Designing a minibinder against DhaG from Brachyspira

Target, the Brachyspira protein DhaG: MELGLNDAFSMALEALKKAGSMHVDVCISIVNSHGEEIFFCKMDNALKISEKLAFKKAYSSISLKVPTSEIKKLIDESLYGLDTAMSGEIVMFGGGIPIFKDGKLLGAIGISGGAVEEDILIAKSALEVFNK

Starting minibinder: MYIKMHRLGDKLDKDEEERRENLRELGKIYYPGEPDEKVERFVDILMERIAALPPGGRVIYDAEEEDRKQ

Predicted structure:
């Protein structure tokens, strides 16, 4: 089972609805299990930098198979220097979350534009739609 | 709103009705308070562009570009 375009649409729609209800302007990136972006969306008032950060959050999350909120701890405990070795390509703050279904890692979603906790909440809301 | 989608490989979701409904909901978010026909036009444009994609191709939709007329 792999993520399809309709799966990405469903998650992105929920993320947009959640962001709108919170009055937060975001960019949304969804990557497949190979780190390839299958969906990207930018709300009109989202920051320009959030375009790249949404993807980097999704990419970081699929690459390390954990939420980006946990990557700093992982680096501190096990992978000293990974952030330097990756030349800043790894994001170490929240908003990227892996997508699992039936125990299988299918991809990741990245949300950027709000406070870190807002980005995490939006990402979690989107994943709940997919996992139902 | 700016949207970018990728067709990866030869496999597209075959449920066009689900895709159309998802696009309709996206259009309502994208064009809040606009007439239904503007949302349906958005849906039709994207459905057509997705259907025309070769494997590995992508669709881009930029509302400001589309509204401004290219």
């Amino acid at each position: 089972m792999e993520l399809g375009l309709n799966d990405a649409f469903s998650m992105a729609l929920e993320a947009l609805k959640k962001a709108g209800s919170m009055h937060v302007d975001v960019c949304i990136s969804i990557v497949n299990s190979h780190g390839e972006e299958i969906f990207f969306c930018k709300m009109d008032n989202a920051l320009k930098i959030s375009e790249k950060l949404a993807f980097k959050k999704a990419y970081s999350s699929i690459s390390l198979k954990v939420p980006t909120s946990e990557i700093k701890k992982l680096i501190d405990e096990s992978l000293y220097g990974l952030d330097t070795a990756m030349s800043g390509e790894i994001v170490m703050f929240g908003g990227g979350i892996p997508i699992f279904k039936d125990g299988k890692l299918l991809g990741a979603i990245g949300i950027s534009g709000g406070a870190v906790e807002e980005d995490i909440l939006i990402a979690k809301s989107a994943l709940e739609v997919f996992n139902k | 709103m700016y949207i970018k989608m990728h067709r990866l490989g030869d496999k597209l979701d075959k449920d066009e009705e689900e895709r159309r409904e998802n696009l309709r909901e996206l259009g309502k978010i994208y064009y809040p308070g606009e007439p239904d026909e503007k949302v349906e036009r958005f849906v039709d444009i994207l459905m057509e562009r997705i259907a025309a994609l070769p494997p590995g191709g992508r669709v881009i939709y930029d509302a400001e570009e589309e509204d401004r007329k290219q």

Every structure and effect described here is predicted, and none comes from a measurement.

Q: The starting design, our first reference, has no reliable placement on the target, so its contacts are unknown. What does I50L, in the binder's second helix, do?

A: It ranks about the same, and the reference stays. The leucine touches target L5, but reshaping this hydrophobic side chain seems to add little.

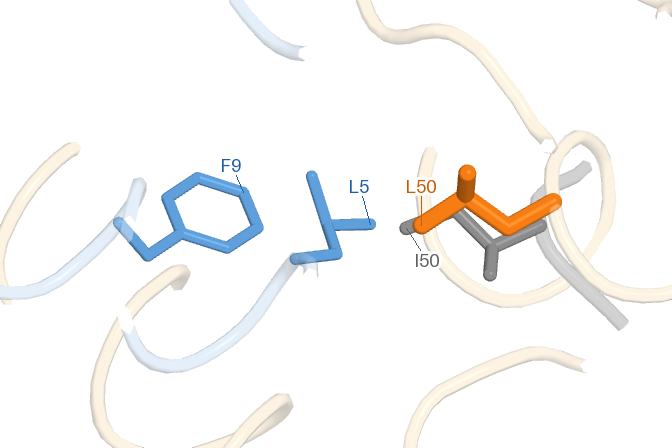
I50L near target L5 and F9, with the old side chain gray, the new one orange and target residues blue. The close-ups each come from a single predicted structure, whose polar contacts are dashed; the text follows the consensus of the predictions, so the two can differ.

Q: Still without known contacts, what about K4I in the binder's first strand together with N22L in its first helix?

A: The pair ranks better and becomes the reference. Binder I4 rests against target F40, and their backbones hydrogen-bond. Binder L22 meets N6, F9 and S10 on a target helix. Nonpolar side chains probably suit these phenylalanine surfaces, though neither substitution can be credited alone.

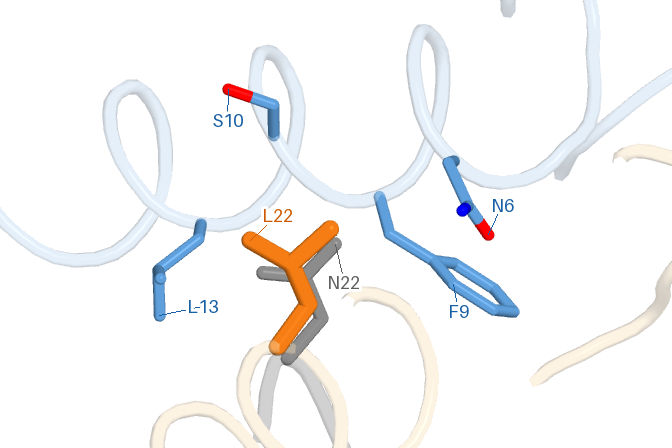
N22L beside target N6, F9, S10 and L13.

Q: In the first helix, binder E18 touches and hydrogen-bonds to target N6. How does E18D fare?

A: Predicted affinity holds steady, and E18 stays. The shorter aspartate only grazes N6, while binder I29 picks up target L16. The glutamate's hydrogen bond appears dispensable.

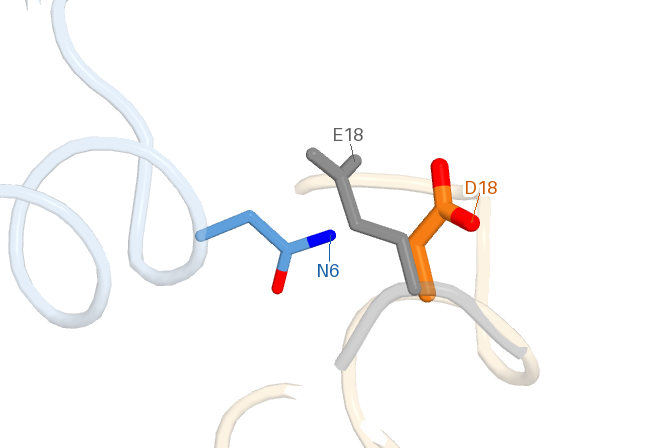
E18D beside target N6.

Q: Binder I4 lies against target F40 and bonds to its backbone. What happens with I4E?

A: The ranking hardly moves, so I4 remains. Glutamate keeps the backbone bond but gives up the packing, and binder Y2 loses target K42 and E51. Backbone pairing may matter more here than the side chain does.

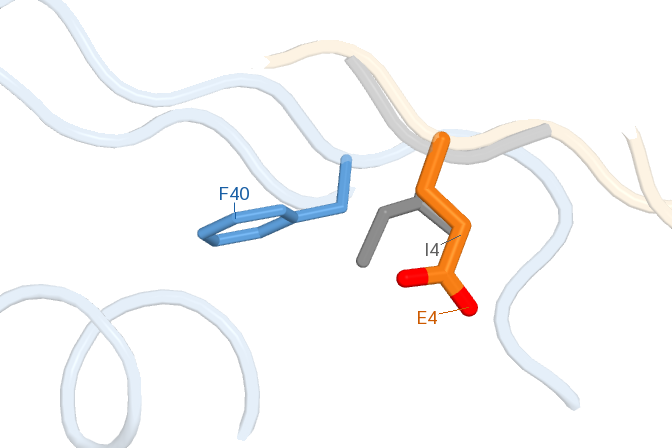
I4E beside target F40.

Q: Binder loop residue L8 contacts target E36 and I38. What does L8S do?

A: There is no clear predicted gain or loss, and the reference stands. Serine only brushes target N32 and E36, which suggests that the leucine's contacts contribute little.

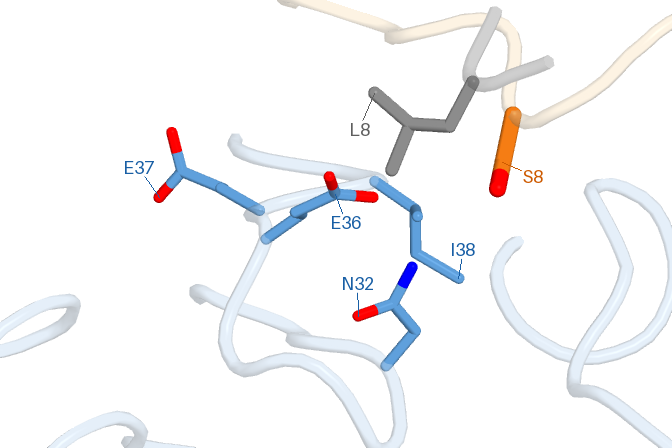
L8S near target N32, E36, E37 and I38.

Q: In the binder's first helix, L26 lightly touches target L13 and L16, and Y30 just reaches target D44. What follows from L26R with Y30F?

A: The design ranks far worse, can no longer be placed reliably, and is dropped. A charged arginine facing the target's leucines is a plausible cause, but this step does not separate the substitutions.

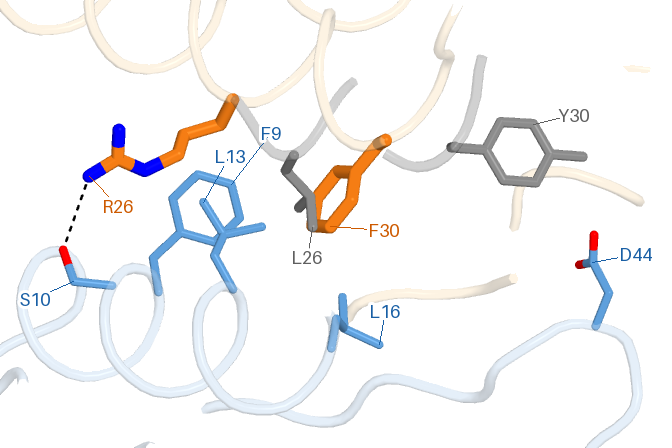
L26R and Y30F with target F9, S10, L13, L16 and D44.

Q: Binder I3, in the first strand, sits against target F39. How does I3M compare?

A: It is predicted to improve binding and is carried forward. Methionine keeps F39 and adds target C41, probably because its longer, flexible chain reaches further along the target strand. Elsewhere, binder I29 gains target L16 and binder M5 loses F39.

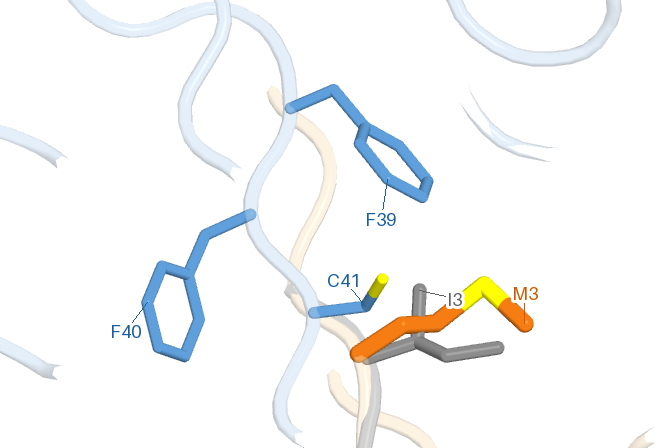
I3M beside target F39, F40 and C41.

Q: Binder L22 covers target N6, F9 and S10, and its helix neighbor L23 also meets F9. What about L22S with L23I?

A: Predicted affinity falls, so both leucines stay. Both new residues still touch F9, but serine loses N6 and S10, and hydrogen bonds from binder Y2 and E18 disappear. Serine may be too small to cover this patch, although L23I could share the blame.

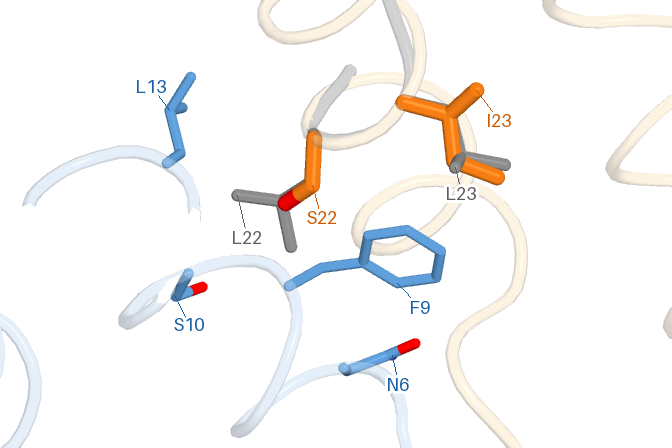
L22S and L23I with target N6, F9, S10 and L13.

Q: Binder K11 lies in a loop and makes no consistent contact with the target. What does K11N bring?

A: A large predicted gain, and a new reference. Asparagine nestles against target L5, their backbones pair, and binder N11 and D10 both make backbone hydrogen bonds to target E2. The loop seems to settle onto the start of the target chain, outweighing packing lost by binder M5, H6 and L8.

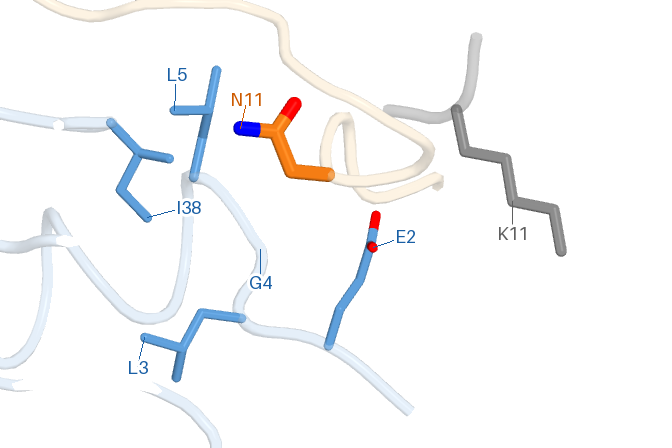
K11N, with the old binder laid onto the new pose, near target E2, L3, G4, L5 and I38.

Q: Binder M3 contacts target F39 and C41, while binder L22 contacts target N6, F9 and S10. How do M3V and L22E fare together?

A: By the model, this design is far less likely to bind, and it is set aside. It has no dependable placement. Valine shortens the reach along the strand and glutamate would put a charge beside F9, so either or both could be responsible.

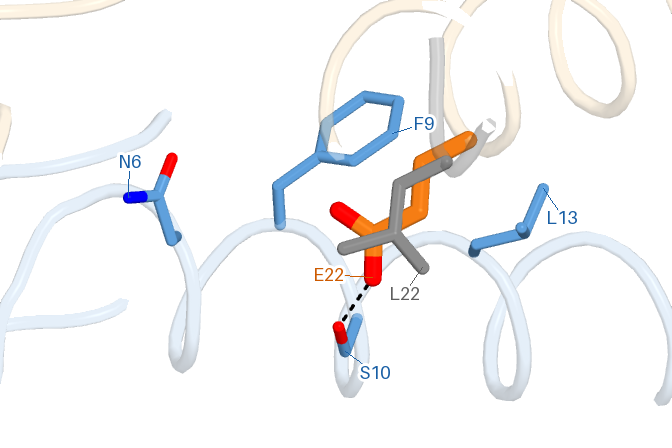
L22E near target N6, F9, S10 and L13.

Q: Binder I29, in the first helix, leans on target L13 and L16. What changes with I29L?

A: The rank is much the same, and I29 stays. Leucine touches the same residues, although binder M3 loses target C41. This hydrophobic patch apparently accepts either shape.

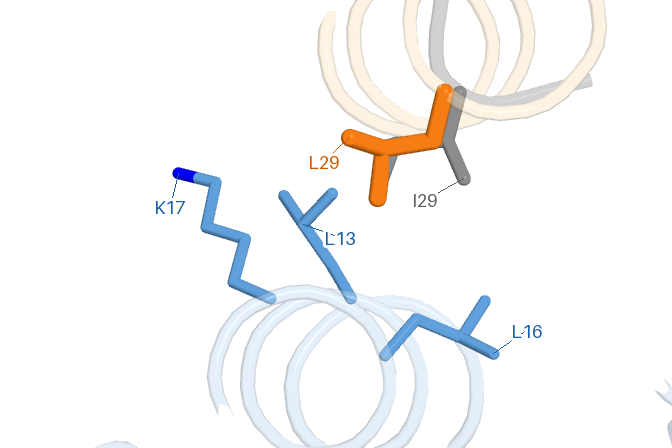
I29L beside target L13, L16 and K17.

Q: In the first strand, binder M5 touches target F9. What is the effect of M5L?

A: Predicted binding is essentially unchanged, and the reference holds. The leucine keeps F9 and adds target L5, so an extra contact need not mean a better rank.

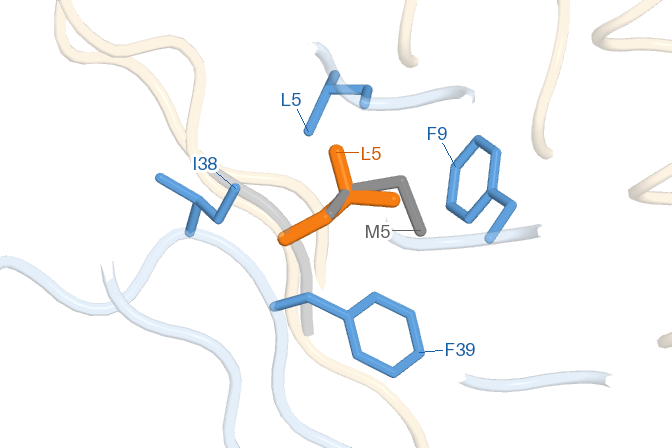
M5L near target L5, F9, I38 and F39.

Q: At the binder's N-terminus, M1 contacts target L16 and M43 and makes a backbone hydrogen bond to target D44. What about M1K?

A: It is predicted to impair binding and is not kept. Lysine retains the backbone bond and forms a salt bridge with D44, but leaves L16 and M43. The charge pair probably cannot repay the lost hydrophobic contact.

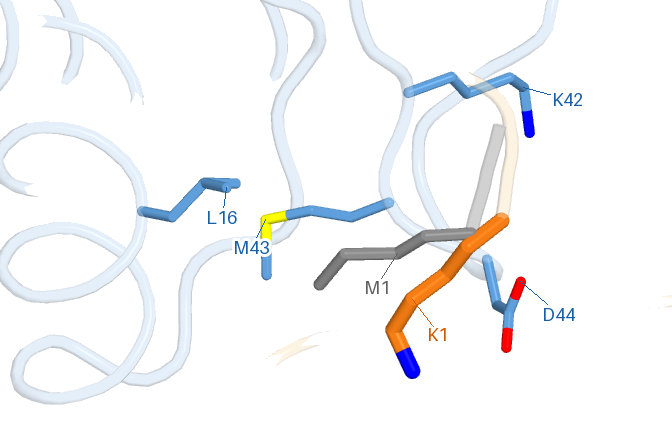
M1K near target L16, K42, M43 and D44.

Q: Binder R19, in the first helix, hydrogen-bonds to target N6 and lies along both N6 and F9. How does R19S do?

A: It ranks worse, so R19 remains. Serine keeps the hydrogen bond without the packing, and binder D15 loses its backbone bond to N6. Arginine's long stem likely matters as a cover for this surface.

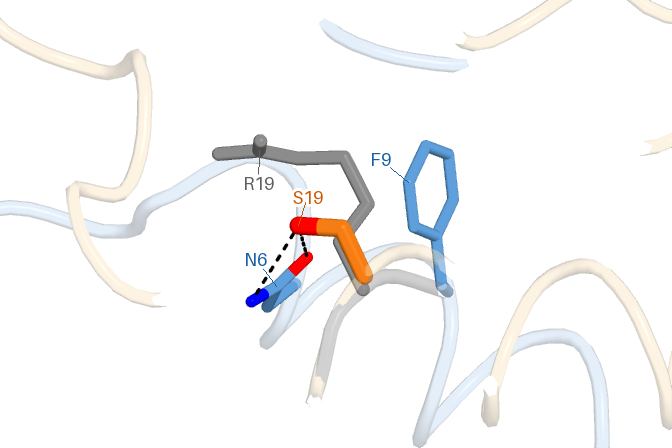
R19S beside target N6 and F9.

Q: Binder loop residue D13 touches target G4, L5 and N6, hydrogen-bonds to the backbone of L5 and N6, and sits near the like-charged target D7. What does D13L do?

A: Predicted affinity falls sharply, and D13 stays. Leucine finds no lasting contact, and binder D10 and N11 lose their bonds to target E2. Aspartate probably caps the target helix, accepting hydrogen bonds from the free backbone NH groups at its start, which a leucine side chain cannot do.

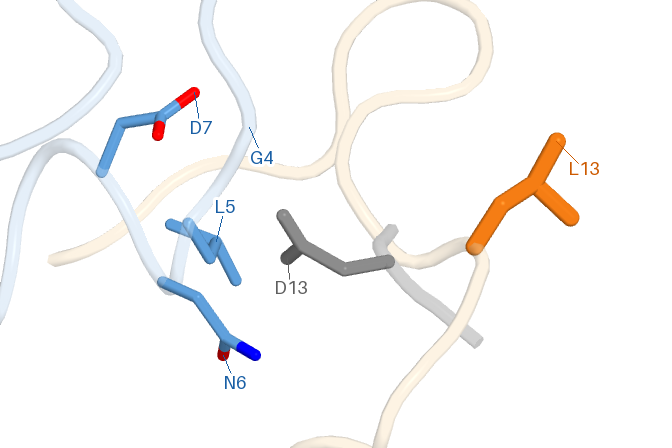
D13L near target G4, L5, N6 and D7.

Q: Binder M5 touches target F9, and binder Y30 now grazes target L16 and C41. What comes of M5I with Y30F?

A: The design is more likely to bind, by the model, and becomes the reference. Binder I5 meets target L5, F9 and F39, while binder F30 sits against C41. Closer hydrophobic packing is the likely reason, though each substitution's share is unknown. Since F30 is accepted here, L26R looks the likelier cause of the earlier loss.

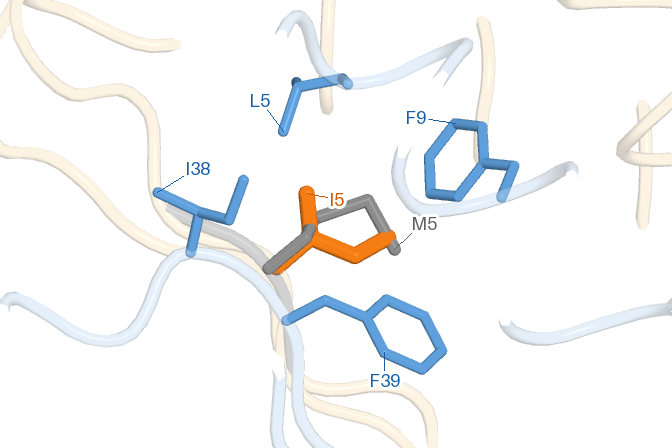
M5I near target L5, F9, I38 and F39.

Q: Binder D13 now touches target G4 and N6 and still bonds to the backbone of L5 and N6. How does D13E compare?

A: The two rank about level, and D13 is retained. Glutamate keeps those bonds and adds another to the backbone of target D7, whose like charge remains close. Either carboxylate appears able to cap the helix.

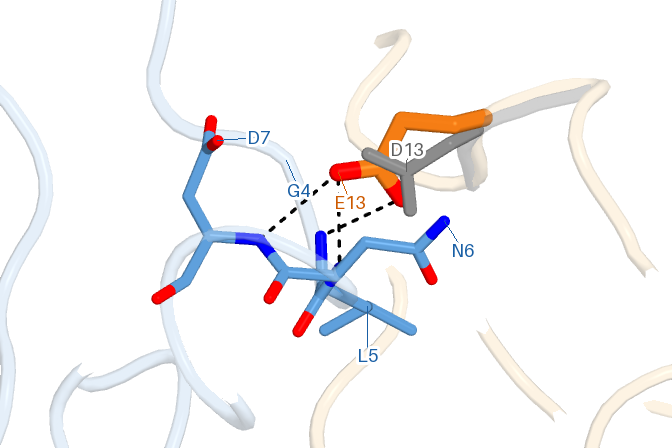
D13E near target G4, L5, N6 and D7.

The best design overall carries I3M, K4I, M5I, K11N, N22L and Y30F. It ranks far better than the start, and its interface is predicted with confidence.

Its sequence: MYMIIHRLGDNLDKDEEERRELLRELGKIFYPGEPDEKVERFVDILMERIAALPPGGRVIYDAEEEDRKQ

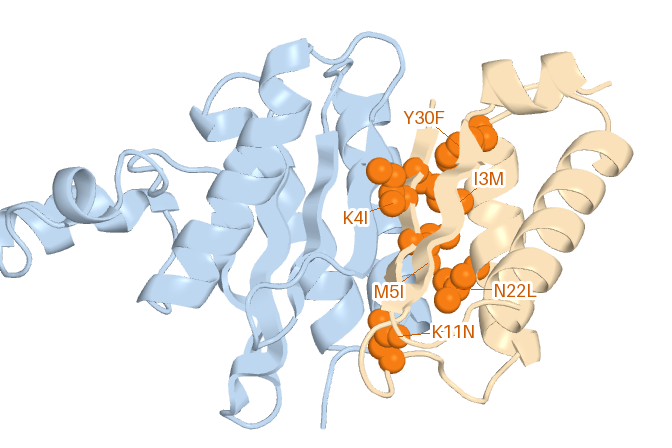
The final complex, with the target pale blue, the binder pale orange and side chains that differ from the start as orange spheres.

The predictions favor a binder strand that pairs with the target's strand, with backbone hydrogen bonds from binder Y2, I4 and H6 to target K42, F40 and I38. Position 4 tolerates glutamate as well as isoleucine. The side chains in between are hydrophobic: methionine at 3 reaches target F39 and C41, and isoleucine at 5 meets target L5, F9 and F39.

In the binder's loop, the predictions favor asparagine at 11, paired with the backbone of target L5, and a carboxylate at 13 facing the start of the target helix. Along that helix, they favor side chains large enough to cover target N6, F9, L13 and L16: arginine at binder position 19, leucines at 22, 23 and 26, and isoleucine or leucine at 29. Binder M1 and F30 extend the hydrophobic contact to target M43 and C41, while positions 8 and 18 look more forgiving.

The changes to avoid, by the model, are a hydrophobic residue in place of the acid at 13, a short side chain at 19, and a salt bridge bought with the packing of M1. Charge at 22 or 26 and a small side chain at 22 also look unfavorable, though that evidence comes only from paired substitutions.